Biochemist: The target is a MerR family transcriptional regulator from unclassified Alphaproteobacteria.

Its sequence is: MIDSVPSDRSRFYSVAELANEFSLTSQGIRFYEESGLIAPARVGRTRVFNYQDRARLVLIQRLRRLGFSIEAIREYLSLYKADETGAAQYRRGLERIAERIRELEGKRRDLEETLAGLHTLEVEAKERLDRALLEESKRQRNKNTNGKLARRSS

The starting minibinder is: MTAKEILEEARERLEAIFADGTPEEREAGFDAAIIRVMALAFENGISQSQLFDALYDLQQIEDELN

Structure prediction before any mutation:
């Protein structure tokens, strides 16, 4: 299957072709370039996108649909250093991984603290609701009893 | 894992989803396949160039399945 899939790695795309194919505006694609997410080549003043630029655009669109911010996407792509091999690639990758782990661990701690606080509020709110419903039920029962006694006395 | 093996795993997952999935499930399945390929590529030291080769091929596979 993969070997039979048409793949034209020698093809180049214009902004208009990519915009049309992916239902984007040309301004939308330029925004991704200005944001540092894609870097097409130039032929004169014209942007020229190769097959890897197209794949990058697809990735960006999918991650955006998943709710990733522009900054998050740029950070994740920076973890994949171009054209390096061996120890230097792994050293740089480990540095970026460690930094990302520290950042995500901090966000996780903040989230965990928020969830714990919400769970505490939920327990307290449920207890107050239960007490309020019990008091309302007692008042309704007492109100009905007083009303029954008052009506019979009348 | 090689880039080819990563793509083969992603293809198998897409085929399963596309066999019975609604259009919405297929979209979500493709998104999941992208994330899976990125994670496996990172774990296996795949270069950025190899990552985008794989992602390009993944989209061609999706087009074929649609």
């Amino acid at each position: 299957m993969i070997d039979s899939v048409p793949s034209d790695r020698s093809r180049f795309y214009s902004v208009a072709e990519l915009a049309n194919e992916f239902s984007l505006t040309s301004q939308g694609i330029r925004f991704y370039e200005e944001s540092g997410l894609i870097a097409p080549a130039r032929v004169g003043r014209t942007r020229v996108f190769n097959y890897q630029d197209r794949a990058r655009l697809v990735l960006i669109q999918r991650l955006r649909r998943l709710g990733f911010s522009i900054e998050a996407i740029r950070e994740y792509l920076s973890l994949y250093k171009a054209d390096e091999t061996g120890a230097a690639q792994y050293r740089r990758g480990l540095e970026r991984i460690a930094e990302r782990i520290r950042e995500l661990e901090g966000k996780r701690r903040d989230l965990e603290e928020t969830l714990a606080g919400l769970h505490t509020l939920e327990v307290e709110a449920k207890e107050r609701l239960d007490r309020a419903l019990l008091e309302e039920s007692k008042r309704q029962r007492n109100k009905n009893t007083n009303g029954k006694l008052a009506r019979r006395s009348s | 894992m090689t880039a080819k093996e990563i793509l083969e795993e992603a293809r198998e997952r897409l085929e399963a989803i596309f066999a019975d999935g609604t259009p919405e499930e297929r979209e979500a399945g493709f998104d999941a396949a992208i994330i899976r390929v990125m994670a496996l590529a990172f774990e296996n030291g795949i270069s950025q160039s190899q990552l985008f080769d794989a992602l390009y091929d993944l989209q061609q596979i999706e087009d074929e399945l649609n």

All structures and outcomes here are computed predictions, and none is confirmed by experiment. What does the binder mutant Arg11Gln + Ile35Met + Gln48Phe + Glu62Lys do?

Structural biologist: It ranks worse than the starting design, which remains the parent sequence. In the parent, binder Gln48 on helix 3 hydrogen-bonds to target Arg56 and the Leu77 backbone, which a phenylalanine side chain cannot do. Binder Glu62 pairs with target Arg62, which lysine could repel. Binder Ile35 rests against target Leu66, and Arg11 hardly reaches the target. The mutant has no reliable placement, so the cause stays open.

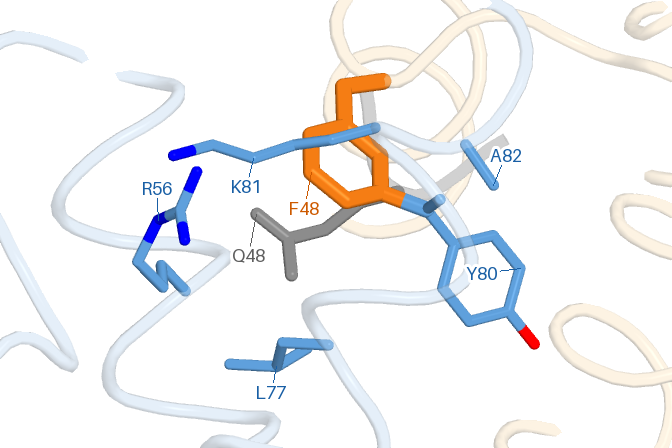
Gln48Phe is shown near target Arg56, Leu77 and Tyr80, with the old side chain gray, the new one orange and target residues blue. Dashes in these pictures mark polar contacts in a single prediction; the discussion ignores those that don't recur across predictions.

Biochemist: What about Arg11Met + Ile34Trp + Phe52Met + Asp53Tyr?

Structural biologist: That mutant is far inferior by the score, and its position on the target is uncertain. On the parent's helix 3, Phe52 lies against target Gln52, Ala55, Arg56, Leu59 and Leu77. Binder Asp53 forms a salt bridge with target Arg9 and hydrogen bonds with Tyr51 and Gln52. Losing that ring and charge may be costly, though the other substitutions could contribute.

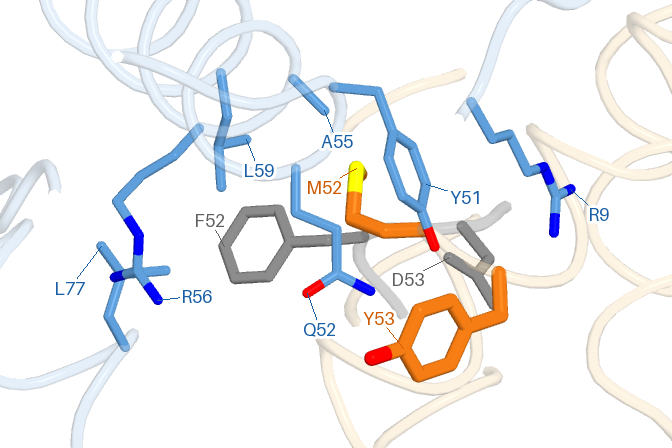
Phe52Met + Asp53Tyr is overlaid on the parent's pose, near target Arg9, Tyr51, Gln52 and Leu59.

Biochemist: And Asp31Gln alone, on helix 2?

Structural biologist: It is predicted to impair binding severely. Binder Asp31 makes a salt bridge with target Arg62 and touches Leu66. Glutamine is longer and neutral, so a short acidic side chain seems to matter here, although the mutant's own contacts cannot be assigned.

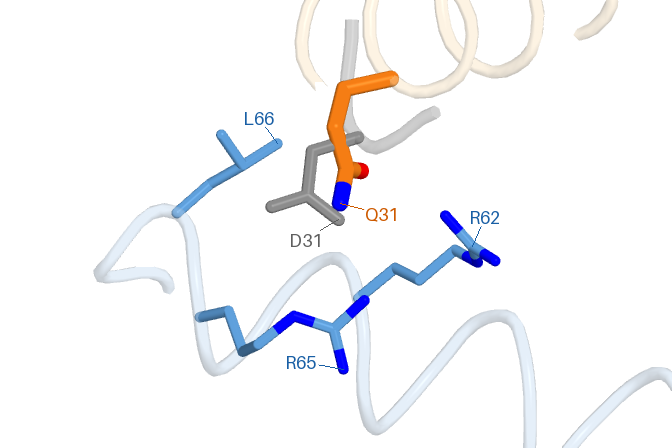
Asp31Gln appears beside target Arg62, Arg65 and Leu66.

Biochemist: How does Gln48Glu fare?

Structural biologist: It ranks better and becomes the parent sequence. The hydrogen bond to target Arg56 becomes a salt bridge, while the one to the Leu77 backbone disappears. Packing against target Tyr80 and Lys81 persists, and binder Met38 now also leans on that tyrosine. Adding a complementary charge with little change in shape probably explains the gain.

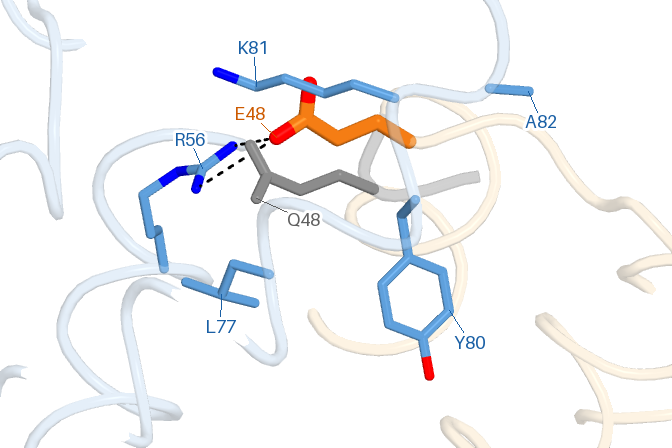
Gln48Glu is shown among target Arg56, Leu77, Tyr80 and Lys81.

Biochemist: What happens with Tyr56Glu, farther along helix 3?

Structural biologist: This substitution is predicted to diminish binding greatly. The binder's tyrosine lies against target Asp8 and Tyr51. Glutamate gains a salt bridge with target Arg54, but gives up that packing and brings a negative charge close to Asp8. Binder Gln59 also loses touch with target Val58. The new ion pair and other added contacts apparently cannot compensate.

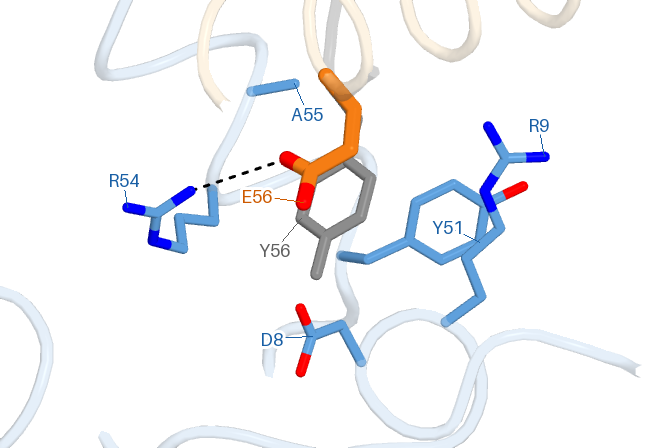
Tyr56Glu is drawn with target Asp8, Tyr51 and Arg54.

Biochemist: And Tyr56Trp at the same position?

Structural biologist: Tryptophan is predicted to improve binding, and it is carried forward. It keeps the contacts with target Asp8 and Tyr51 and adds Arg9 and Arg54. Taken with the glutamate result, this suggests a patch that rewards a broad aromatic surface, against which arginine side chains can also lie.

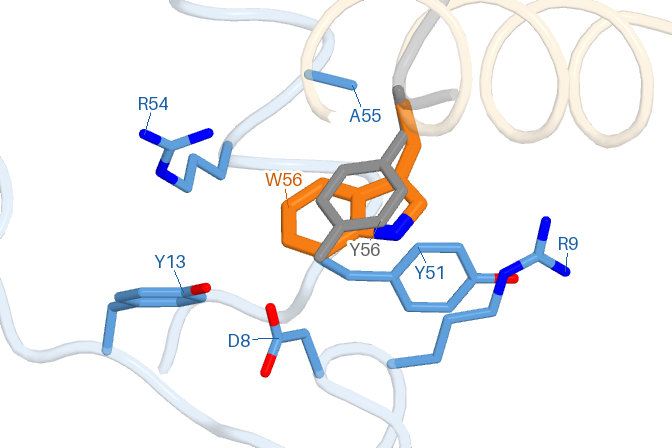
Tyr56Trp is shown with target Asp8, Arg9, Tyr51 and Arg54.

Biochemist: What does Glu27Gln do on helix 2?

Structural biologist: It is inferior by the score, so the parent sequence stands. Binder Glu27 forms a salt bridge with target Arg62, whereas glutamine simply rests against target Arg65. Losing the ion pair may matter in this parent, but that does not establish a general need for an acid here.

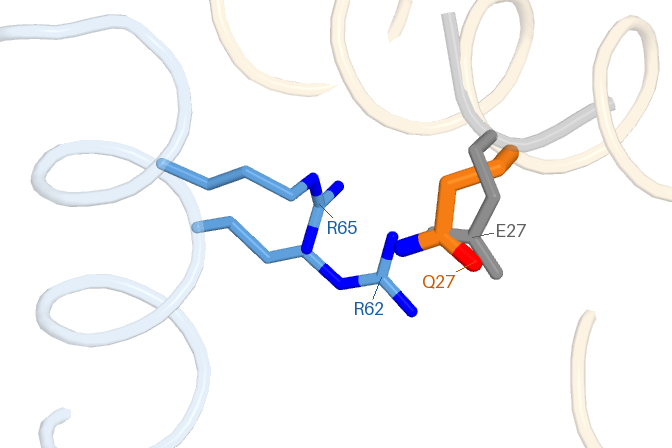
Glu27Gln appears next to target Arg62 and Arg65.

Biochemist: How about Ile34Gln, on the same helix?

Structural biologist: That one is superior by the score and joins the parent sequence. Isoleucine touches target Arg62, while glutamine touches target Leu59. An unbranched, flexible side chain may fit this spot more easily, but no new hydrogen bond appears, and the contacts do not clearly explain the gain.

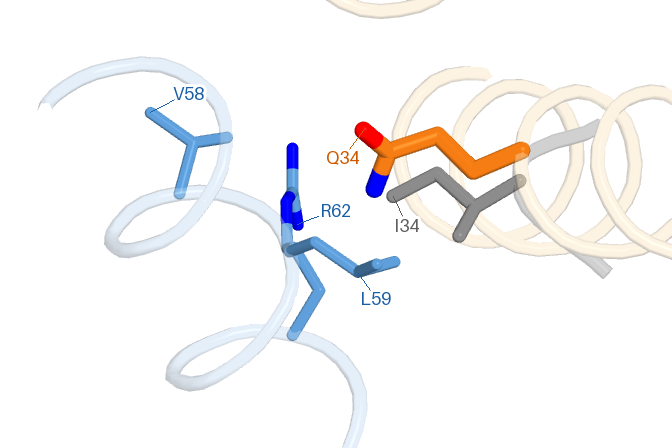
Ile34Gln is drawn beside target Val58, Leu59 and Arg62.

Biochemist: What comes of Phe52Tyr?

Structural biologist: It ranks about the same, and phenylalanine stays. Both rings lie against target Gln52, Ala55 and Arg56. Tyrosine adds a hydrogen bond to that arginine but loses the contact with target Leu59, so a polar gain may offset a hydrophobic loss.

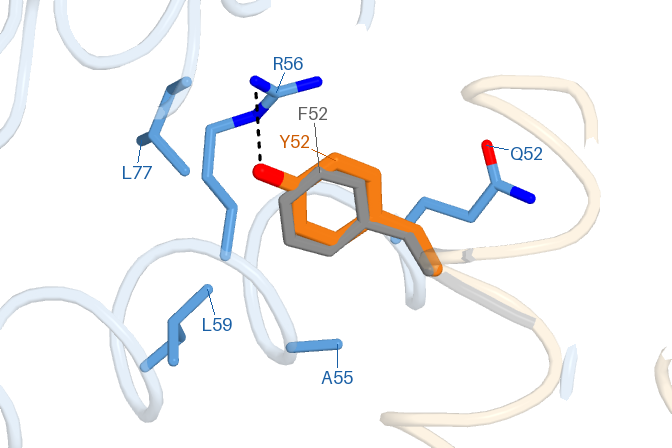
Phe52Tyr is shown among target Gln52, Ala55, Arg56 and Leu59.

Biochemist: And Met38Val + Ala41Asp + Ser49Gly + Asp57Tyr?

Structural biologist: The mutant ranks far worse, with no trustworthy arrangement of the complex. On the parent's helix 2, Met38 reaches target Leu59, Tyr76 and Tyr80, a span that valine may be too short to cover, and binder Ala41 grazes Tyr80. On helix 3, Ser49 hydrogen-bonds to target Gln52, and binder Asp57 pairs with target Arg9. Glycine removes the hydroxyl and tyrosine the charge, so several explanations compete.

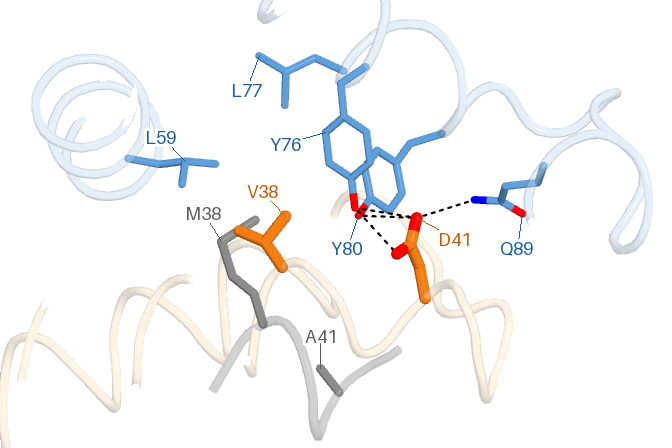
Met38Val + Ala41Asp appears near target Leu59, Tyr76 and Tyr80.

Biochemist: What about Gln34Ala + Gln50Glu + Phe52Lys + Trp56Tyr?

Structural biologist: Together they are predicted to impair binding sharply, and the new contacts are unclear. Replacing binder Phe52 with lysine would put a positive charge near target Arg56 and hydrophobic Leu59. The mutant also gives up Gln34 and Trp56, both earlier gains, while binder Gln50 has no consistent contact to lose. No single substitution can take the blame.

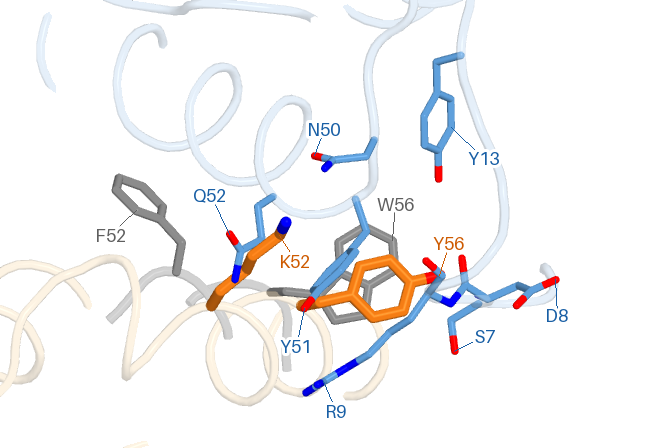
Trp56Tyr + Phe52Lys is overlaid on the parent's pose, near target Asp8, Arg9, Tyr51 and Gln52.

Biochemist: How does Phe30Lys + Met38Ile + Asp53Val + Glu62Gln compare?

Structural biologist: By the score it is far inferior, and it cannot be placed reliably. In the parent, binder Phe30 lies against target Arg62 and binder Glu62 pairs with it, so the substitutions could leave that arginine beside a positive charge with one acidic partner fewer. Valine cannot reproduce the polar bonds of binder Asp53, and isoleucine lacks the reach of Met38. Any of these might contribute.

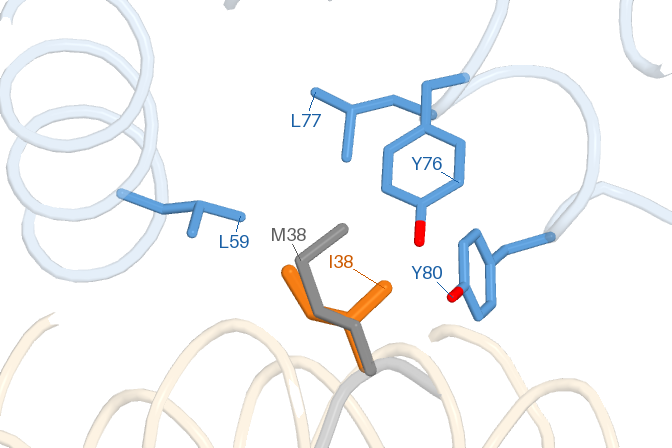
Met38Ile is overlaid on the parent's pose, beside target Leu59, Tyr76 and Tyr80.

Biochemist: And Phe42Leu + Glu48Gln + Asp63Glu + Glu64Lys?

Structural biologist: This combination is predicted to boost binding and becomes the parent sequence. On binder helix 2, Leu42 preserves the packing against target Leu79 and Tyr80. Binder Gln48 trades the salt bridge for its original hydrogen bonds to target Arg56 and the Leu77 backbone. Near the end of helix 3, Glu63 forms a salt bridge with target Arg54 that the shorter aspartate lacks, though it also approaches target Glu21. Binder Lys64 has no lasting contact. The gain belongs to the set, and does not show that reverting position 48 helps.

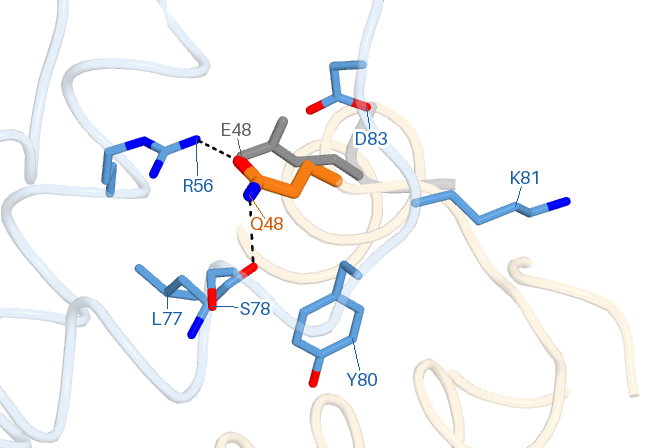
Glu48Gln is drawn with target Arg56, Leu77, Tyr80 and Lys81.

Biochemist: What does Glu63Lys do?

Structural biologist: The score is essentially unchanged, so glutamate remains. Lysine removes both the salt bridge with target Arg54 and the like-charge approach to Glu21, but sits near the positive Arg54 itself. Binder Phe30 picks up target Val58. Tolerance of a charge reversal suggests that this salt bridge adds little overall.

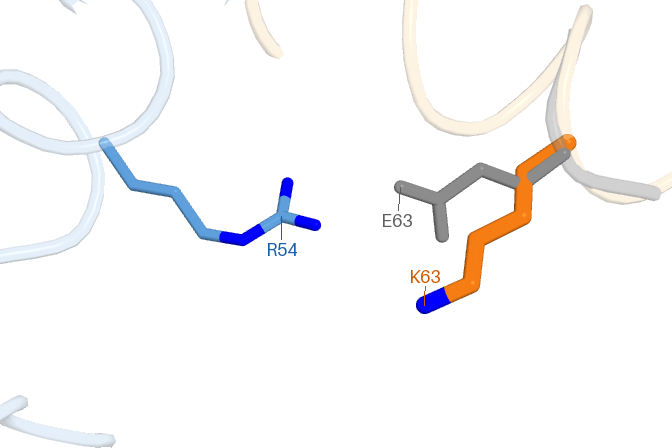
Glu63Lys appears beside target Arg54.

Biochemist: How about Leu42Gln?

Structural biologist: It is predicted to diminish binding greatly, leaving no dependable pose. Leucine, like phenylalanine before it, nestles against target Leu79 and Tyr80. Glutamine is close to leucine in size but polar, so this patch probably needs a hydrophobic partner.

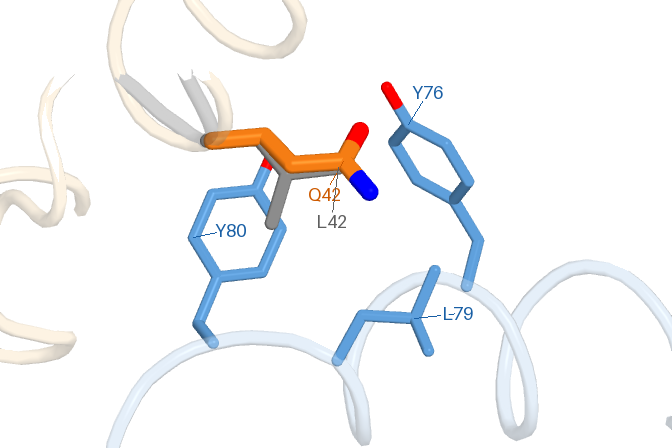
Leu42Gln is overlaid on the parent's pose, near target Tyr76, Leu79 and Tyr80.

Biochemist: What happens with Glu27Met?

Structural biologist: It ranks level with the parent sequence and is not adopted. Glutamate's salt bridge and backbone hydrogen bond with target Arg62 give way to a glancing contact, while binder Phe30 gains target Val58. The charge therefore looks dispensable in this parent. The contacts do not settle why glutamine fares poorly in the earlier one.

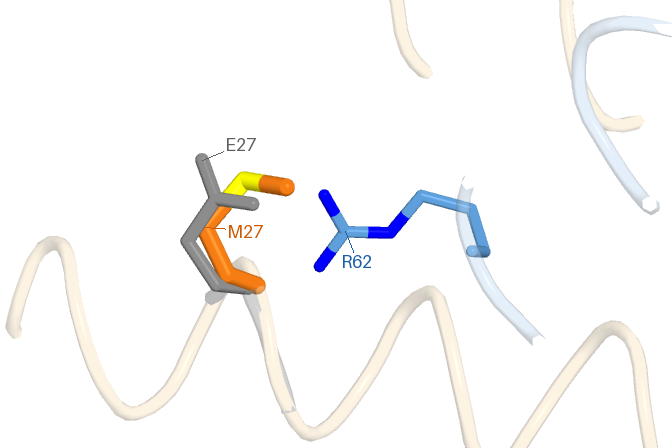
Glu27Met is shown beside target Arg62, with the parent binder overlaid on the new pose.

Biochemist: And Ile35Leu, on helix 2?

Structural biologist: Predicted binding is about the same, so isoleucine stays. Either side chain only brushes target Leu63 and Leu66, which may be why swapping these isomers matters little. Binder Glu27 gains a salt bridge with target Arg65, and binder Phe30 a contact with target Val58, without evident benefit.

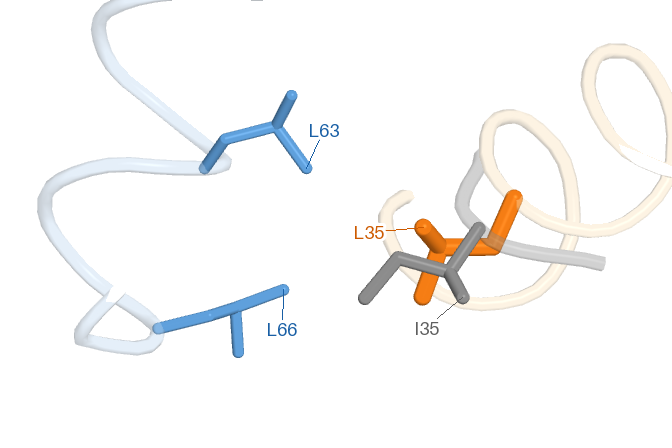
Ile35Leu is drawn next to target Leu63 and Leu66.

Biochemist: Which design is best overall?

Structural biologist: The one carrying Ile34Gln + Phe42Leu + Tyr56Trp + Asp63Glu + Glu64Lys, with position 48 back at glutamine. It ranks far better than the start, and its interface is predicted with confidence.

Its sequence is: MTAKEILEEARERLEAIFADGTPEEREAGFDAAQIRVMALALENGISQSQLFDALWDLQQIEEKLN

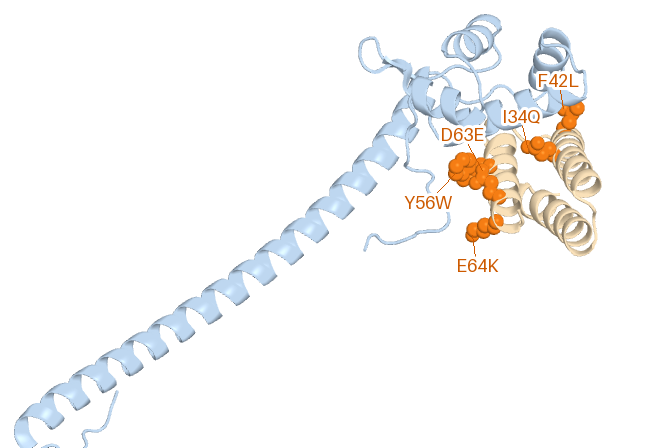
The whole final complex shows the target in pale blue and the binder in pale orange, with side chains that differ from the start as orange spheres.

Biochemist: So what does this target want from a binder?

Structural biologist: The predictions favor a hydrophobic center on binder helices 2 and 3. Long Met38 reaches target Leu59, Leu63 and Tyr76, a nonpolar residue at binder position 42 covers target Leu79 and Tyr80, and an aromatic ring at binder position 52 lies along target Gln52, Ala55 and Arg56. The cases for methionine and that ring rest partly on mutants with several substitutions. Single substitutions support tryptophan at binder position 56 and glutamine at 34.

Around that center, the predictions favor acids facing the target's arginines, most clearly binder Asp31 against target Arg62. Binder Asp53 and Asp57 pair with target Arg9, though neither is varied alone. Binder position 48 suits a polar partner for target Arg56, with glutamate ahead in the direct comparison and glutamine in the best design. The binder has some latitude at 35 and 63, and position 27 accepts methionine, although glutamine there ranks worse.

The clearest things to avoid are replacing binder Asp31 with a neutral amide, making position 42 polar, and exchanging the ring at 56 for an acid beside target Asp8. In these predictions, an extra salt bridge does not ensure a gain when it costs packing or brings like charges together.